Substitutions in a nanobody modelled against the putative regulatory protein A2X58_05315

The starting design was a 126-residue nanobody whose CDR2 and CDR3 loops lay against a largely hydrophobic surface of the bacterial putative regulatory protein A2X58_05315. All structures and binding effects described here were predicted, not measured, and may be mistaken. Residues are numbered sequentially along each chain, without an antibody numbering scheme.

Target sequence: MLNNIVNIGYGNMVMAAKVVAVLSPDSAPMRRLKDEAKERKMLIDATQGRKTRAIIITDSDHIILSAVQVETLMQRFSSREDE

Starting nanobody: QVQLVESGGGLVQAGGSLRLSCAASGRIFSRYNMGWFRQAQGKEREFVATIIRIVGIPYYTNSVKGRFTISRDDATNTVYLQMNSLKPEDTAIYYCAAGRLVIKSPDGLMLIPDYWGQGTQVTVSS

Predicted structure:
């Protein structure tokens, strides 16, 4: 079972079933992805001004920036119970 | 019921090329991130490449970066692995895989496959 909702920092949550990728922000393709999403108004910044530590991609093409480390998010997505 | 079907394996000399194909059902192809794993005799199955479904961004294990290219064709629900400059160390059974979630950290990559193909043998002779 996947968790229905996953905490991505600062009281923000995502529906686990809508997430298709959780990626490190440390590359030129990721910077370009962020810039393109911002231009299309598809960027959601959940960092509260802190350093981005993960980029979350949804099945609706939204790009969510999180200050939670990818390894921590991995644990939260992997702690699953489904009916 | 068969959900992932690989083809294109075979015997090739070092320095040669092969293209692997994986045909997927439309349900899997449209919902899952596709990827390739391989398993050499006596070793654990290891990640080779994946392509993120929605954005088309590929990731590779370090030993194949620059030599292998993963791509997808939406019209045929097929993912490909173009393998160039093959080395004897690339000899393995190559498995197509599909998983809902890809997680990439600075130190590693996780694709948890929900579906596996049957595998296709790639043998690179010196």
């Amino acid at each position: 079972m996947l968790n229905n909702i996953v905490n991505i920092g600062y009281g923000n949550m995502v529906m686990a079933a809508k997430v298709v990728a959780v990626l490190s922000p440390d590359s030129a393709p990721m910077r370009r992805l962020k810039d393109e999403a911002k231009e299309r108004k598809m960027l959601i910044d959940a960092t509260q001004g802190r350093k981005t530590r993960a980029i979350i991609i949804t099945d609706s093409d939204h790009i969510i920036l999180s200050a939670v480390q990818v390894e921590t998010l991995m644990q939260r997505f992997s702690s699953r119970e489904d009916e | 019921q068969v959900q992932l079907v690989e083809s294109g394996g075979g015997l090739v000399q070092a320095g040669g090329s092969l293209r692997l194909s994986c045909a997927a059902s439309g349900r899997i192809f449209s919902r899952y991130n596709m990827g390739w794993f391989r398993q050499a005799q006596g070793k654990e199955r290891e990640f080779v490449a994946t392509i993120i479904r929605i954005v088309g961004i590929p990731y590779y294990t370090n030993s194949v970066k620059g030599r292998f290219t993963i791509s997808r064709d939406d019209a045929t629900n097929t993912v490909y692995l173009q393998m160039n400059s093959l080395k004897p160390e690339d000899t393995a059974i190559y498995y197509c895989a599909a998983g809902r979630l890809v997680i990439k950290s600075p130190d590693g990559l996780m694709l948890i496959p929900d579906y596996w193909g049957q595998g296709t043998q790639v043998t690179v002779s010196s």

In CDR3, binder V102 and K104 formed backbone hydrogen bonds with the target stretch from V20 to S24, while L101, I103, S105 and M110 reached a helix bearing target V70, E71, M74 and F77. CDR2 covered target A21, L23, M30, L33 and I57, and N33 of CDR1 bonded to the backbone of target V20. Each round was compared with the parent sequence, the best design up to that point.

Round 1 introduced L101F/S105D in CDR3. L101 had packed against target V19, V20, A21 and F77, and S105 against target V70 and E71. The variant ranked worse, and no reliable binding pose emerged. Phenylalanine may have been too bulky for its site, or aspartate may have been repelled by E71.

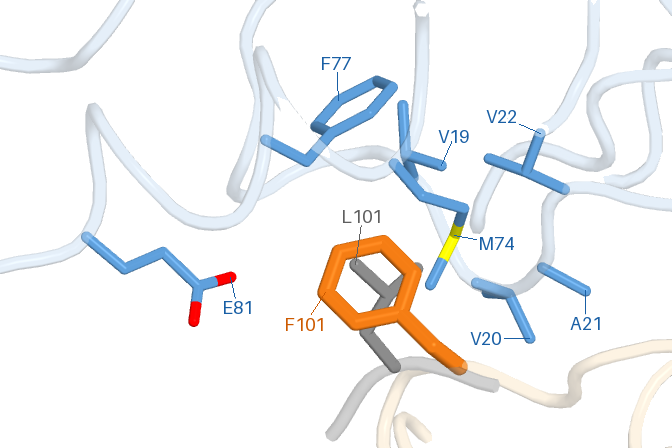
L101F near target V19, V20, A21 and F77, with the old side chain in gray, the new one in orange and target residues in blue. The close-ups each come from a single predicted structure, whose polar contacts are dashed; the text follows the consensus of the predictions, so the two can differ.

Round 2 combined I54A in CDR2 with I103P in CDR3. I54 had touched target V20, D59 and D61, and I103 had rested on target V22 and M74. The pair was predicted to be damaging, and the complex could not be modelled with confidence. Both substitutions removed hydrophobic surface, and proline could also have distorted the backbone between the hydrogen-bonded residues 102 and 104.

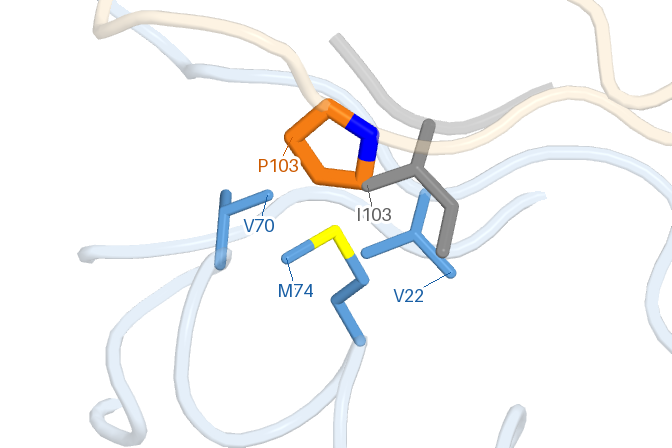
I103P, overlaid on the parent's pose, with target V22, V70 and M74.

In round 3, L101G/S105Y altered the leucine beside target V19 to A21 and F77, and the serine beside target V70 and E71. Predicted binding was weaker, with the nanobody's placement uncertain. Glycine would leave the leucine's hydrophobic site empty, while tyrosine might crowd the helix.

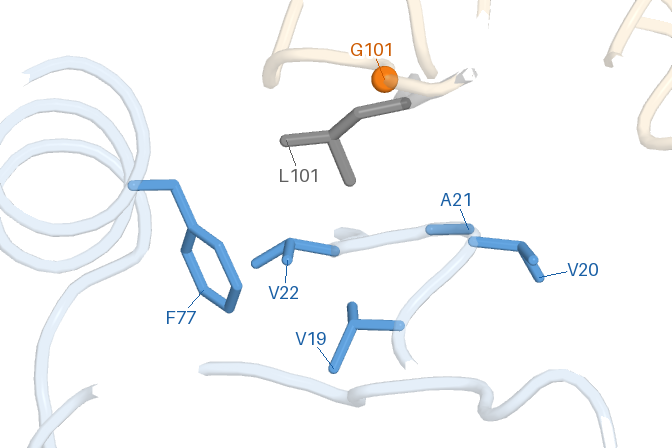
L101G, overlaid on the parent's pose, with target V19 to V22 and F77.

Round 4 made the single substitution Y59Q in CDR2, where the tyrosine had packed against target L23. The variant was inferior by the score and had no dependable pose. A flexible, polar glutamine probably covered the leucine less well than the broad aromatic ring had.

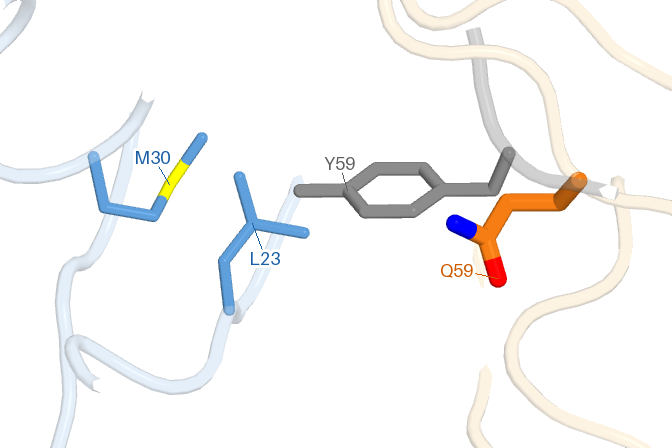
Y59Q with target L23 and M30.

Round 5 tested N33D/V102A. Binder N33 had hydrogen-bonded to the backbone of target V20, and V102 had paired through its own backbone with target V20 and V22. The design ranked worse, and its binding mode was unresolved. Aspartate lacks the side-chain NH₂ with which asparagine can donate to a backbone carbonyl, and alanine favors an extended strand less than valine does. Either could have contributed.

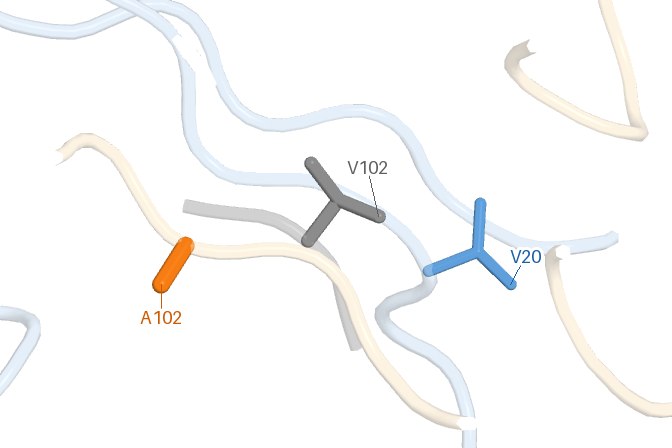
V102A, overlaid on the parent's pose, with target V20.

In round 6, K104A shortened a CDR3 residue whose backbone had bonded to target V22 and S24. The substitution was predicted to be advantageous and entered the parent sequence. Alanine retained the backbone bonds, while binder R53 gained contact with target V20 and L101 lost it. The position evidently worked through its main chain, so a long, charged side chain may have been a burden there.

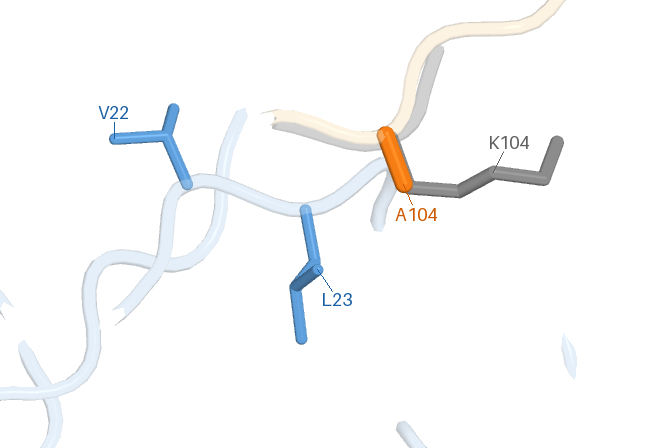
K104A with target V22 and L23.

Round 7 introduced I54N/R100Q. In the parent, I54 lay against target D59 and D61, and R100 of CDR3 bonded to the backbone of target A17. The pair was predicted to be tolerated without a clear gain and was not kept. N54 hydrogen-bonded to D61, Q100 bonded to the backbone of target A16 and V19 and packed against A17, and binder R53 reached D59. The new polar contacts may simply have replaced interactions of similar value.

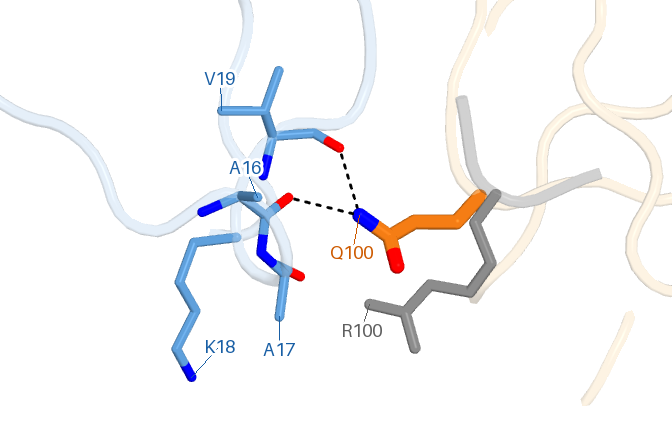
R100Q with target A16, A17, K18 and V19.

Round 8 made G108N/P113I at CDR3 positions that had no persistent contact with the target. The variant was superior by the score, and both substitutions were carried forward. N108 packed against target M74 and binder I103 reached target F77, while I113 stayed off the interface. Binder L101 lost contact with A21, and both S105 and D107 drew away from target E71. Better coverage of the helix and less repulsion between D107 and E71 may have helped, though a change in loop shape from replacing glycine and proline was also possible.

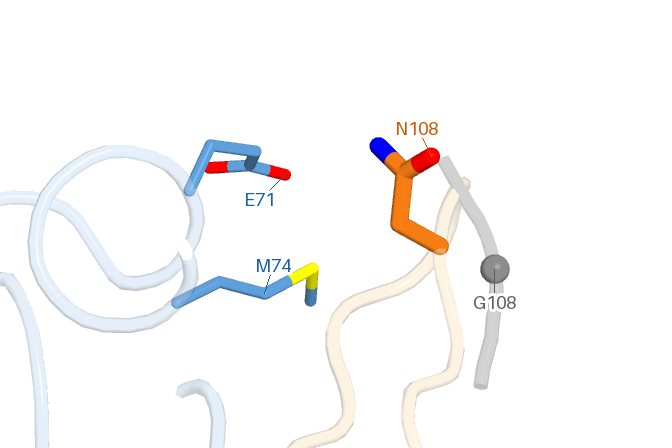
G108N with target E71 and M74.

Round 9 paired I52V in CDR2 with D107T in CDR3. I52 had packed against target A21 and L23, whereas D107 had no lasting contact. The ranking was essentially unchanged, so the parent was retained. V52 only grazed target V20, A21 and L23, T107 brushed E71, and binder I54 gained contact with target I57. Looser packing at position 52 might have offset a benefit from removing the negative charge, or both effects might have been small.

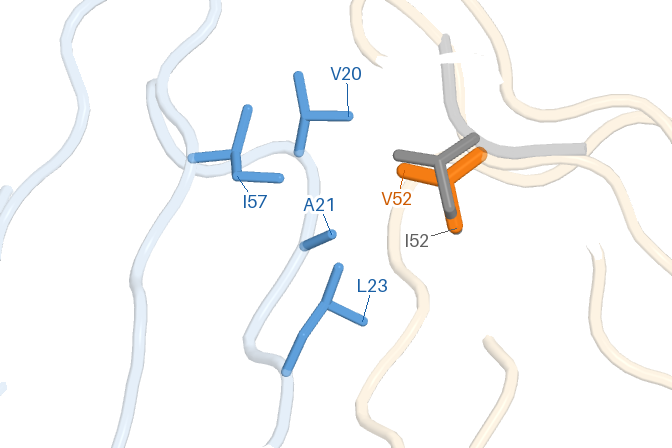
I52V with target V20, A21, L23 and I57.

In round 10, R100D/I112V changed a CDR3 arginine that by then only skimmed target V19 and V20, and an isoleucine with no regular target contact. Predicted binding was much weaker, and no credible pose was obtained. Such sparse contacts did not explain the size of the loss. Since glutamine had been tolerated at position 100, a negative charge near the target's acidic C-terminal tail was a plausible cause, although I112V could have disturbed the loop.

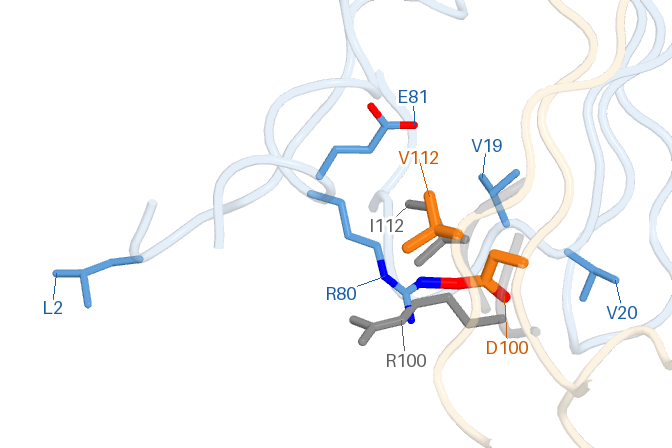
R100D/I112V with target V19, V20, R80 and E81.

Round 11 tested P58T/M110R. P58 in CDR2 had made no consistent target contact, and M110 in CDR3 had rested on target M74. This variant ranked better and became the parent sequence. R110 kept the M74 contact and also packed against and hydrogen-bonded to target S78, as suits a long aliphatic stem with a polar tip. T58 remained out of contact, but its neighbor I57 packed against target M30, so either substitution may have contributed.

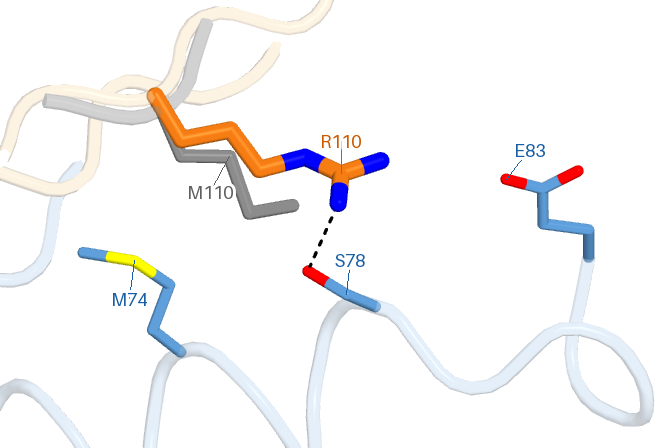
M110R with target M74, S78 and E83.

Round 12 introduced N33T/R53N, replacing the asparagine bonded to the backbone of target V20 and the CDR2 arginine packed against that same residue. The pair was predicted to be damaging. Neither new residue held a target contact, probably because both were shorter. CDR2 also rearranged: binder I52, I54 and V55 lost target A21, D61 and I57, respectively. New contacts from I54 to target I57, V55 to M30 and L101 to V20 apparently did not compensate.

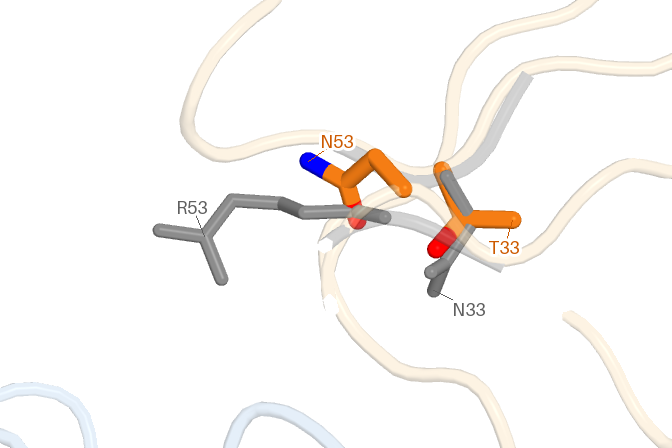
R53N/N33T, with the parent overlaid on the new pose and no target residue near enough to be drawn.

Round 13 made S105P alone. In the parent, this serine packed against target V70 and hydrogen-bonded to target E71. The result was inferior by the score. Proline touched both residues but could not donate a hydrogen bond, and binder I103 and N108 lost their contacts with F77 and M74, respectively. The missing bond and a stiffer backbone likely loosened the fit of CDR3 to the helix.

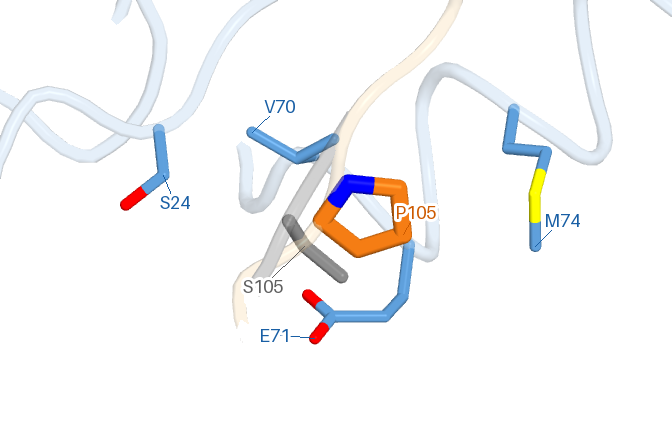
S105P with target S24, V70, E71 and M74.

Round 14 combined A104R, at the residue backbone-paired with target V22 and S24, with N108G, at the residue touching target M74. The design ranked worse. R104 kept the pairing and touched target L23, and L101 regained A21, but G108 lost M74. Binder I103 also left F77, the hydrogen bonds from S105 to E71 and R110 to S78 disappeared, and D107 again approached E71. The loss was consistent with rounds 6 and 8, since a long basic residue and a glycine had returned to their former positions.

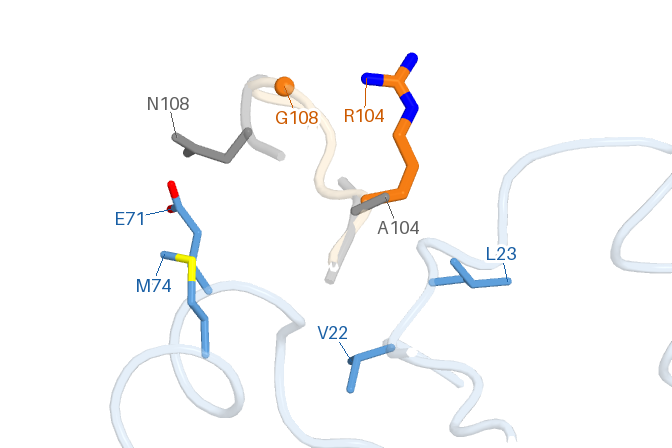
A104R/N108G with target V22, L23, E71 and M74.

In round 15, G99I/D107T replaced CDR3 residues that both lacked a stable contact with the target. Predicted binding was much stronger, and both substitutions joined the parent sequence. I99 made no steady contact and T107 only brushed target E71, but binder L101 regained target V20 and A21. Direct contacts hardly accounted for so large a gain. D107T had brought no net benefit alongside I52V, which suggested, without proving, that isoleucine in place of a flexible glycine helped organize the base of the loop.

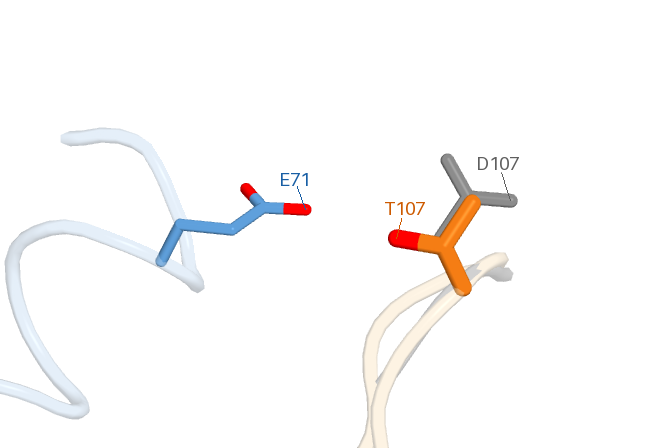
D107T with target E71.

Round 16 tested N33L/N108Y, exchanging the asparagines that bonded to the backbone of target V20 and packed against target M74. The variant was far inferior by the score. L33 of the binder touched V20 without a hydrogen bond, and Y108 lay against E71 and M74. In CDR2, R53 traded V20 for a bond to the D59 backbone, V55 lost target I57, and binder I57 moved from target M30 to L33. Loss of the N33 bond was the likelier cause, as every variant replacing that residue had ranked worse, though it was never changed alone.

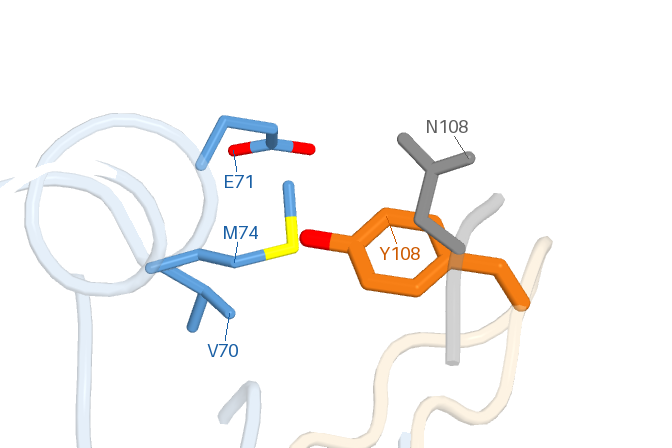
N108Y with target V70, E71 and M74.

Round 17 introduced V55T/N108R. V55 in CDR2 had packed against target L33 and I57, and N108 against target M74. The pair was predicted to be tolerated, ranking about level with the parent, and was not adopted. Both new residues preserved those contacts, while binder R53 bonded to the backbone of target D59 and S105 packed against E71. Threonine's valine-like shape and arginine's aliphatic stem probably supplied similar packing surfaces.

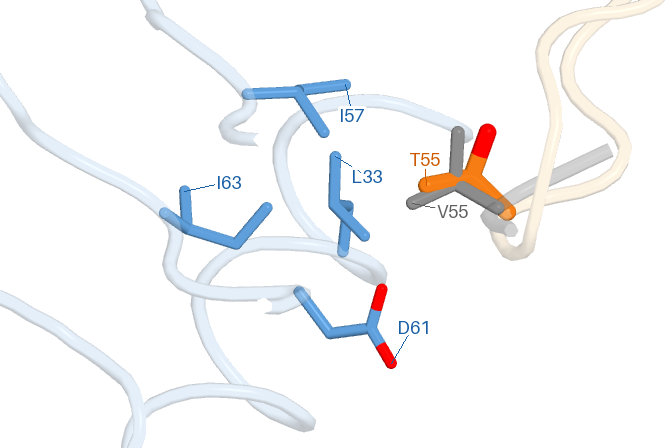
V55T with target L33, I57, D61 and I63.

The best design overall was that of round 15, carrying P58T/G99I/K104A/D107T/G108N/M110R/P113I. It ranked far better than the starting design, and its interface was predicted with confidence. In this model, binder R100 formed a salt bridge with target D82 while lying near the like-charged R80.

Final nanobody: QVQLVESGGGLVQAGGSLRLSCAASGRIFSRYNMGWFRQAQGKEREFVATIIRIVGITYYTNSVKGRFTISRDDATNTVYLQMNSLKPEDTAIYYCAAIRLVIASPTNLRLIIDYWGQGTQVTVSS

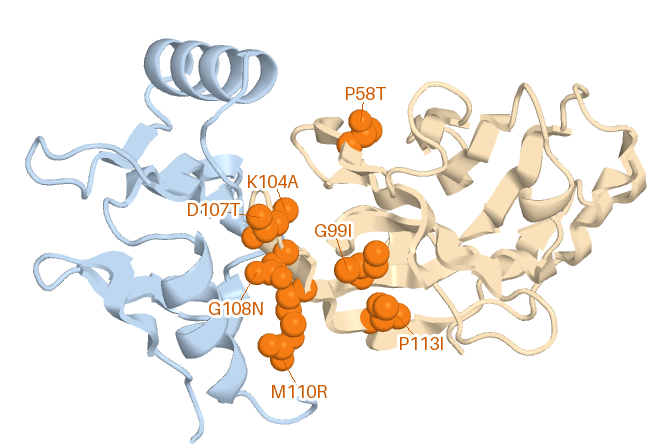
The final complex, with the target in pale blue, the binder in pale orange and side chains that differ from the start as orange spheres.

Overall, the predictions favored a binder that paired its backbone at positions 102 and 104 with target V20, V22 and S24, with a small side chain at 104 and asparagine at 33 bonding to the V20 backbone. Around this core they favored aliphatic L101 and I103 against target V19 to V22, M74 and F77, aromatic Y59 over target L23, and hydrophobic or similarly shaped residues at 52, 55 and 57 against target A21, M30, L33 and I57. Along the helix, the preferred designs had serine at 105 bonding to E71, asparagine or arginine at 108 against M74, and arginine at 110 reaching S78. Isoleucine at 99 with neutral threonine at 107 accompanied the largest predicted gain. The predictions disfavored Y59Q and S105P individually and, on the less certain evidence of paired substitutions, replacing N33 or L101, putting proline at 103, restoring a long basic residue at 104 or glycine at 108, and placing aspartate at 100 or 105 near the target's acidic residues.